The starting design was a 63-residue helical minibinder, posed against a DUF3990 domain-containing protein from Eubacteriales.

Target sequence: MTKEDVLEKALRSYSAYYDVNRETPEAPFAAEAVFHSHSSTYFLTKSATIGEAESNEYVFFALADRLDEENFQRLDSLAWEKGLNRVTPHANHRNTDVSLIIIASSVTEEAERMVRTRSHYKNYRFSLQGFSHYHLIVLDLSREKVTCNRQGRSMRKIFSKIFTLQEKERKK

Starting binder sequence: MTEFQKEAFAILDVIEATARYLYEEGPDPELSMEIIAELAKLKEKVVELLHEHKFQLMYEKNN

Structure prediction before any mutation:
């Protein structure tokens, strides 16, 4: 299964809750996805609205032939920077998270270690205007292995399923 | 289950809004800010839990 085939399967899963952009992603990313949620906060009655809360997630999908320290560091920095540039902190802002999904034909051991420990965080005006968390996941096609940072654990099962389904098709 | 989680999170929002009001209007802005900081930590964990739940639903839907 090619990197592009895996990306397509991933984007199909994301379309359940995310707006997927395959047509005009920012270079060097191969695709993007956006999640947006808005809610109203009330006192115990709906007639007394206290405020509104906004939650967003910007997802960047990248393809790599061989993921090493250097190109991982580049993609990692770009995704975090580009995601943060889209944040508009304000009183009703709860959070805007950034996710980086890298689909690689192979991954070096050094890059894999960096992924497991990579963390980015931003807090806006002592949490008065929210925060940004960083979700990182890397697929190594050569080993059919999923590596993530702490906050990327939530995504692991979806991507591991791609490899499980591929193995099932091969054996039968 | 999603509605129940929205209600639980809304409770945290009400407590925070009360603390923010008292930061501006109350007698002890330092205590109000301390409460806001602790609620912020708790809300970050709730956001993480909701993110995990969303991906659990995505996983189940695509089976």
């Amino acid at each position: 299964m090619t990197k592009e085939d895996v990306l397509e399967k991933a984007l199909r899963s994301y379309s359940a809750y995310y707006d997927v952009n395959r047509e005009t992603p920012e270079a060097p990313f191969a695709a993007e996805a956006v999640f947006h949620s808005h809610s109203s906060t009330y006192f115990l009655t709906k007639s007394a609205t206290i405020g509104e809360a906004e939650s967003n997630e910007y997802v960047f999908f990248a393809l790599a032939d061989r993921l090493d320290e250097e190109n991982f560091q580049r993609l990692d920095s770009l995704a975090w920077e580009k995601g943060l540039n889209r944040v508009t902190p304000h009183a009703n802002h709860r959070n805007t998270d950034v996710s980086l999904i890298i689909i690689a034909s192979s991954v070096t051991e050094e890059a894999e270690r960096m992924v497991r420990t990579r963390s980015h965080y931003k807090n806006y005006r002592f949490s008065l205007q929210g925060f940004s968390h960083y979700h990182l996941i890397v697929l190594d096609l050569s080993r059919e292995k999923v590596t993530c940072n702490r906050q990327g654990r939530s995504m692991r099962k979806i991507f591991s399923k791609i490899f499980t389904l591929q193995e099932k098709e091969r054996k039968k | 289950m999603t509605e129940f989680q929205k209600e639980a999170f809304a409770i945290l929002d009400v407590i925070e809004a009360t603390a923010r009001y008292l930061y501006e209007e109350g007698p002890d802005p330092e205590l109000s800010m301390e409460i806001i900081a602790e609620l912020a930590k708790l809300k970050e964990k709730v956001v993480e839990l909701l993110h995990e739940h969303k991906f659990q639903l995505m996983y189940e839907k695509n089976n």

Every structure and outcome here was computed, and none came from a binding experiment. The binder's second helix made most of the contacts. Its E44, V47 and E48 lay against the target's strands around F131 and H133, H51 and K54 reached the target's E57, and F55, M58 and Y59 covered a helical surface including target Y14, Y18 and I158. The first helix touched the target's R94, I50 and L128.

Mutated positions always belong to the binder. Each step was built on, and compared with, the best design so far, called the reference.

## Step 1

With F to N at position 9, L to E at 31, K to R at 54 and F to M at 55, the modelled interface improved. R54 kept the lysine's contacts: target Y17 and F35, a hydrogen bond to Y18 and a salt bridge to E57. M55 still lay against target Y18, S154, M155 and I158, but no longer reached Y14. N9 gave up the phenylalanine's contact with target R94, and position 31 had no steady partner before or after.

The pose shifted, bringing binder L12, L57 and M58 against target I50, Y17 and S13 respectively, while binder E48 lost its hydrogen bond to target Q151. A flexible methionine may have let the helix settle differently, though no mutation was isolated. All four were carried into the new reference.

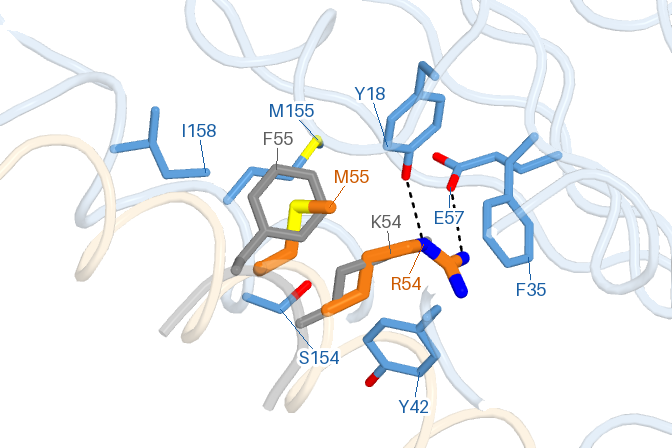
K54R and F55M near target Y18, E57 and I158, with old side chains gray, new ones orange and target residues blue. Dashes in these pictures mark polar contacts in a single prediction; the description keeps to bonds found in a majority of the models.

## Step 2

Changing E to T at position 44, H to W at 51, R to L at 54 and N to Y at 62 made the modelled interface deteriorate sharply. The binder could no longer be placed reliably. The original residues had hydrogen-bonded all along the site: E44 to target Y121 and H133, H51 to target E57, H135 and S154, R54 to target Y18, and N62 to target S13 and K161. Disturbing them together was probably too much.

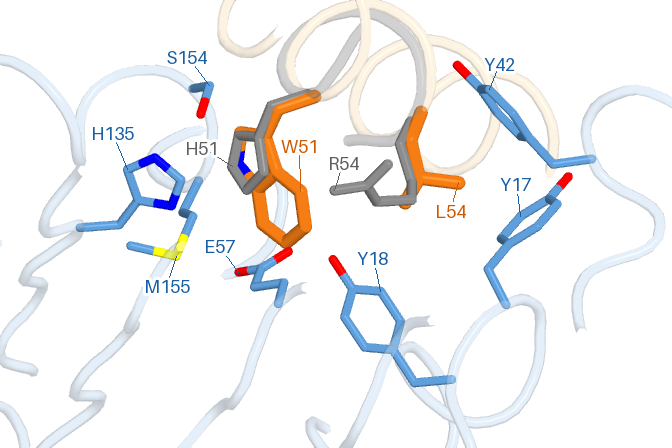
R54L and H51W laid onto the reference pose, near target Y18, E57 and H135.

## Step 3

The modelled interface deteriorated after K to F at position 43, E to A at 44, E to D at 48 and K to A at 61. A44 still touched target F131 but could not hydrogen-bond to Y121 or H133. The shorter D48 bonded to target H133, yet lost the salt bridge to R150 and sat near D97, another negative charge. A61 lost contact with target A16. F43 found target R94, which apparently did not compensate.

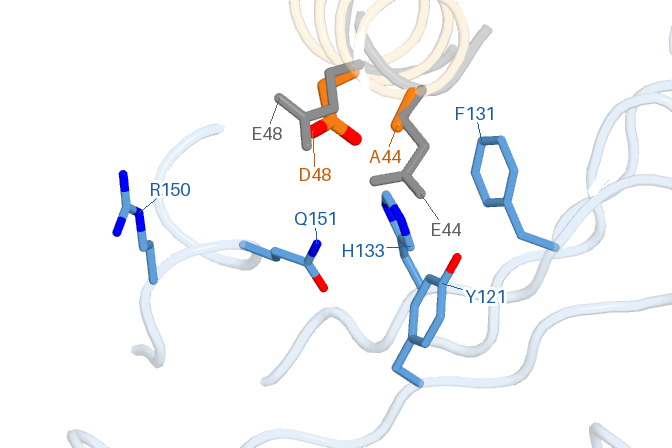
E44A and E48D beside target Y121, H133 and R150.

## Step 4

Q to R at position 5 came with E to Q at 52, and the modelled interface deteriorated. Position 5 had no steady target contact in either form, while Q52 only grazed the target's S154, against which the glutamate had rested. Such small contact changes do not explain the result well.

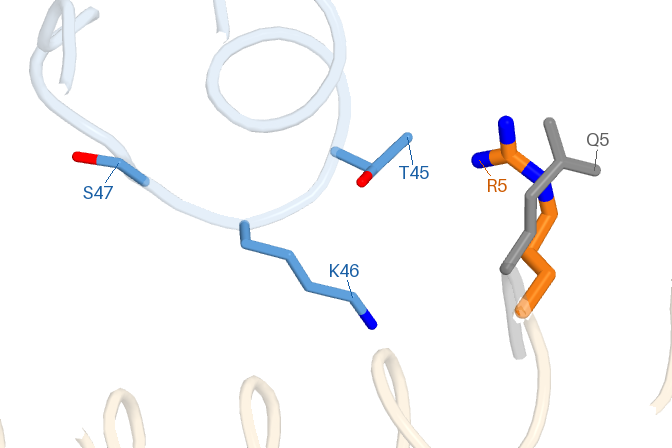
Q5R with target T45, K46 and S47.

## Step 5

R to I at position 54 and L to F at 57 brought a large deterioration in the modelled interface, leaving the binder's placement uncertain. Isoleucine could supply neither the arginine's salt bridge to target E57 nor its hydrogen bond to Y18. Phenylalanine also added bulk where the leucine had met target Y17 and Y42. Either could have been responsible.

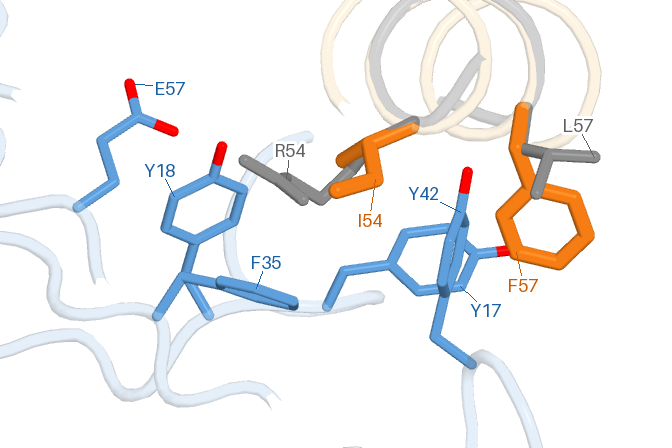
R54I and L57F overlaid on the reference pose, near target Y17, Y42 and E57.

## Step 6

After V to P at position 46, V to S at 47, R to M at 54 and M to F at 55, the modelled interface deteriorated severely. No dependable pose emerged. V46 had no steady target partner, but proline tends to break a helix. Serine removed the nonpolar side chain lying against target R94, N95 and F131, and methionine removed the charge facing target E57. F55 had been accommodated in the starting design, so it seems a less likely sole cause.

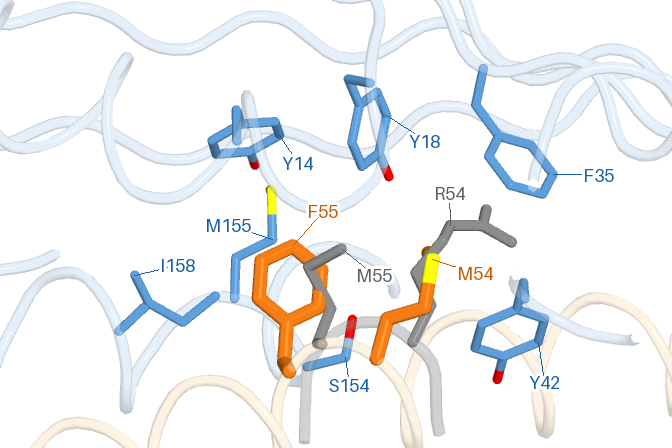
R54M and M55F superimposed on the reference pose, near target Y18, F35 and I158.

## Step 7

M to L at position 55 and L to T at 57 left the modelled interface about level. L55 lost target Y18 and only brushed S154, M155 and I158, while T57 kept target Y17 but lost Y42. As the pose shifted, binder E44 traded its hydrogen bonds to target Y121 and H133 for a salt bridge to R94, and binder L12 and D13 reached target K46. Gains and losses may have cancelled, and the reference was retained.

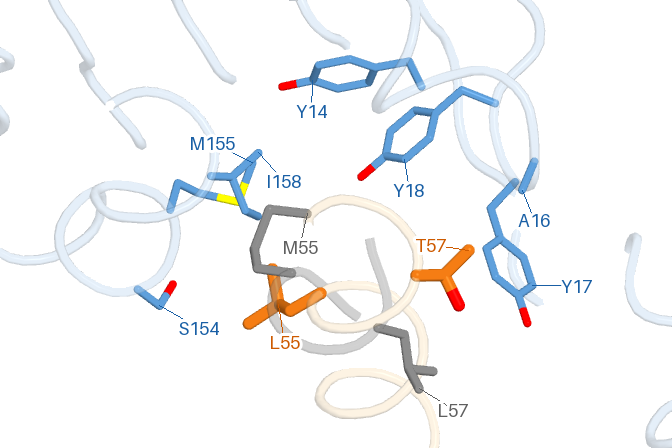
M55L and L57T among target Y17, Y18 and I158.

## Step 8

The modelled interface deteriorated greatly with D to T at position 13, H to R at 51, R to K at 54 and M to F at 55. The prediction settled on no trustworthy arrangement. K54 and F55 merely restored starting residues, and D13 had no steady contact in the reference. That casts suspicion on position 51, where a long arginine may not fit the space in which histidine bonded to target E57, H135 and S154.

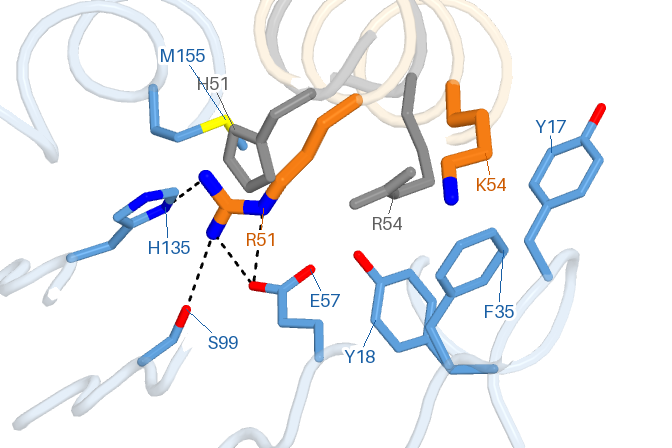
H51R and R54K near target Y18, E57 and H135.

## Step 9

Pairing L to F at position 57 with Y to R at 59 caused the modelled interface to deteriorate markedly, and the binder's position became unclear. Y59 had rested against target K157, I158 and K161, so arginine would have put positive charge beside the lysines. F57, replacing the leucine at target Y17 and Y42, also appeared in step 5, but was never tested alone.

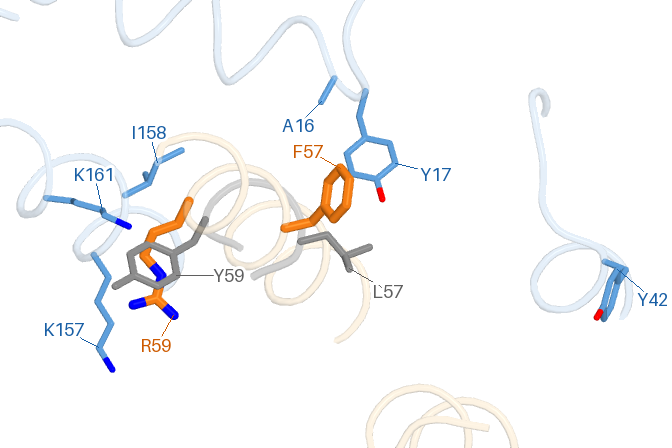
Y59R and L57F with target Y17, K157 and K161.

## Step 10

A to D at position 8, E to D at 48, R to E at 54 and Y to H at 59 together made the modelled interface deteriorate. E54 kept only target Y17, its charge no longer complementing target E57. H59 touched target I158 but neither lysine. D48 again exchanged the salt bridge to target R150 for a hydrogen bond to H133 and proximity to D97, and D8 had no steady partner. The binder shifted, gaining first-helix contacts with target R94 and T41, but it remained docked even without a positive residue at 54.

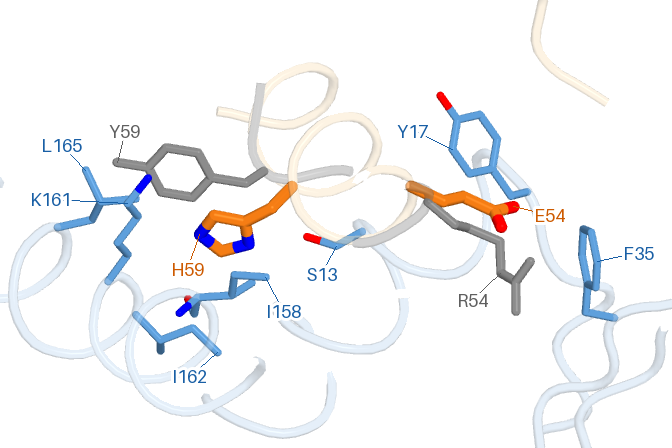
Y59H and R54E near target Y17, I158 and K161.

## Step 11

When M to T at position 55, L to R at 57, M to L at 58 and Y to D at 59 were combined, the modelled interface deteriorated steeply. No credible docking remained. These residues had covered the target's Y14, Y17, Y18, M155 and I158, and shorter or charged replacements probably suited that largely hydrophobic surface poorly.

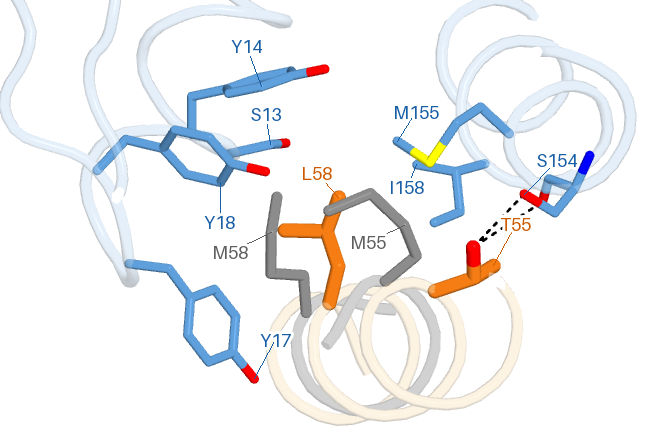
M58L and M55T by target Y14, Y18 and I158.

## Step 12

A large deterioration of the modelled interface followed E to D at position 48, R to I at 54, M to R at 55 and Q to E at 56. The pose was too uncertain to read. The mutations at 48 and 54 threatened the salt bridges to target R150 and E57, and R55 put a charge where methionine had met target M155 and I158. Q56 had only skimmed target K157, and the glutamate's own effect could not be separated.

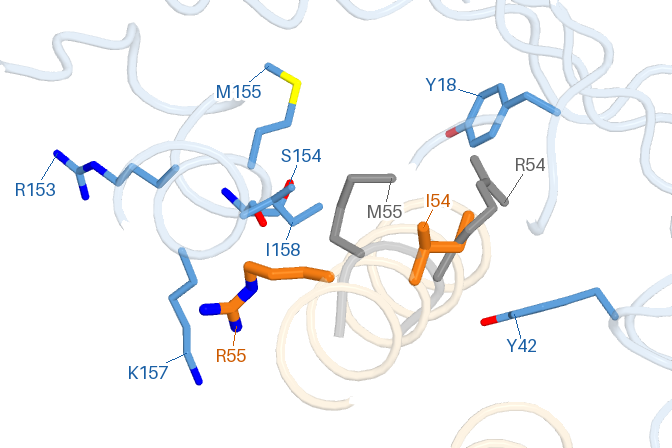
R54I and M55R placed on the reference pose, near target Y18, M155 and I158.

## Step 13

With L to E at position 12, V to E at 47, E to Q at 52 and M to F at 58, the modelled interface deteriorated. Both new glutamates formed salt bridges to target R94. E47 also kept the valine's contacts and bonded to target S55, while E12 left target I50 and Q52 stayed against target S154.

F58, however, lost target Y18 and I158. In the shifted pose, binder H51 lost its hydrogen bonds to target H135 and S154, and binder E48 its salt bridge to target R150. These losses seem to have outweighed the new charge pairs.

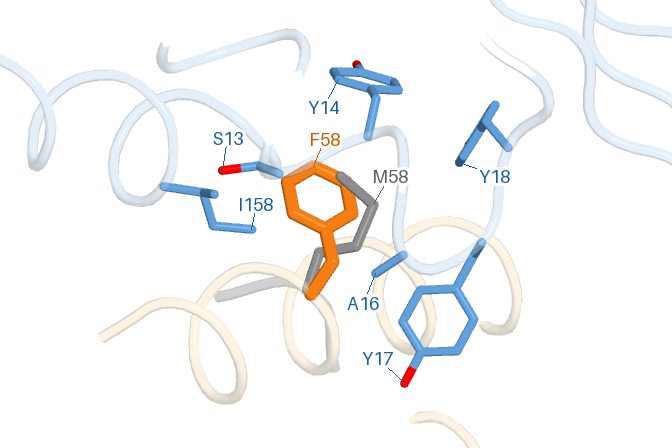
M58F among target Y14, Y17, Y18 and I158.

## Step 14

H to L at position 51 and N to Q at 63 led the modelled interface to deteriorate. L51 still lay against target H135 but could not hydrogen-bond to it, to E57 or to S154. Q63 lost the asparagine's hydrogen bond to target K161. The nonpolar leucine in a polar site was the likelier cause, although both may have contributed.

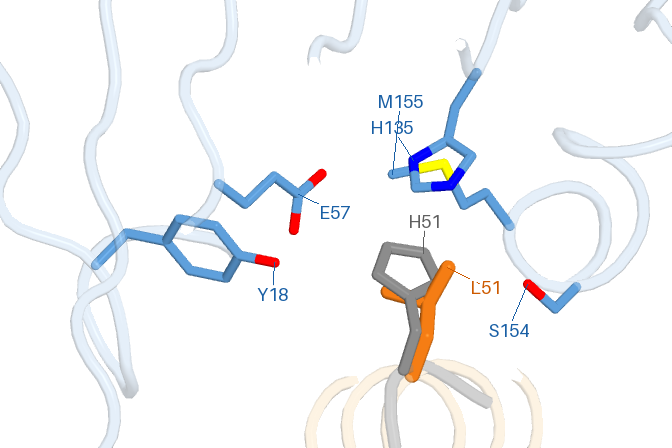
H51L beside target E57, H135 and S154.

## Step 15

With I to L at position 15 and Q to D at 56, the modelled interface improved greatly. D56 turned a glancing contact with target K157 into a salt bridge, whereas position 15 had no steady target contact before or after. The pose shifted too: binder N9 hydrogen-bonded to target R94, L12 moved from target I50 to R94, D13 met target T41, and R54 left target Y17.

The salt bridge is the most direct explanation, but L15 may have helped reseat the first helix. Both mutations entered the new reference.

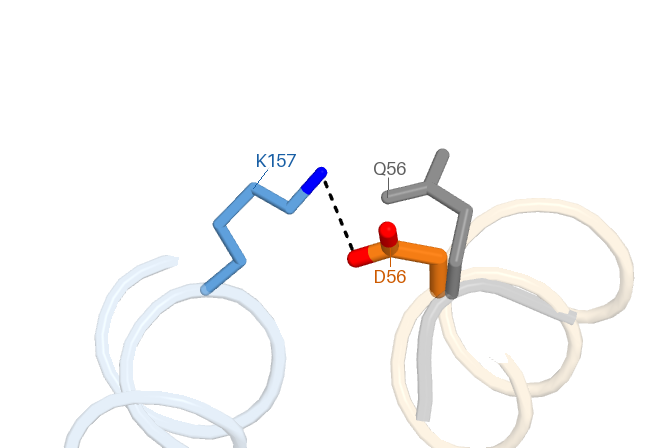
Q56D with target K157.

## Step 16

The modelled interface deteriorated on changing A to H at position 19, E to D at 44, V to L at 47 and N to D at 62. D44 kept its hydrogen bond to target H133 but lost Y121 and F131, probably for lack of reach. Binder K43 and E48 also lost contact with target R94 and H133, respectively. L47 and D62 preserved their predecessors' contacts. H19 bonded to the backbone of target F126 and lay against S127 and L128, apparently without making up the difference.

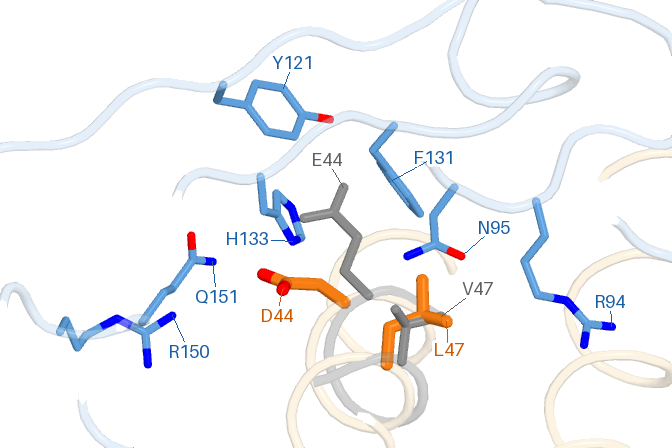
E44D and V47L near target R94, Y121, F131 and H133.

## The resulting design

The best design overall came from step 15 and carried F9N, I15L, L31E, K54R, F55M and Q56D. Its modelled interface was confidently predicted and much improved over the start.

Final binder sequence: MTEFQKEANAILDVLEATARYLYEEGPDPEESMEIIAELAKLKEKVVELLHEHRMDLMYEKNN

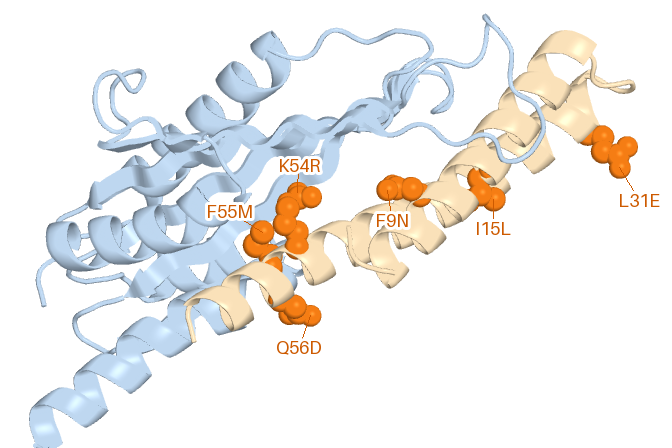
The final complex, with the target pale blue, the binder pale orange and side chains differing from the start as orange spheres.

## What the predictions favored

Mutations always came in groups, so these preferences are inferences. The binder's second helix carried most of the interface, and its polar contacts favored matched length and charge. That meant glutamate at 44 for target Y121 and H133, glutamate at 48 for target R150, histidine at 51 for target E57 and S154, arginine at 54 for target E57 and Y18, and aspartate at 56 for target K157.

For nonpolar contact, the predictions favored valine at 47 against target F131, methionines at 55 and 58 against target Y18 and I158, leucine at 57 against target Y17, and tyrosine at 59 beside the target's lysines. On the first helix, binder N9, L12, D13 and E16 gathered around target R94.

The predictions argued against shortening the acids at 44 and 48, replacing H51, removing the positive charge at 54, and putting charges at 55 or 59 or phenylalanine at 57 or 58. Extra salt bridges did not pay off when established contacts were lost along with them.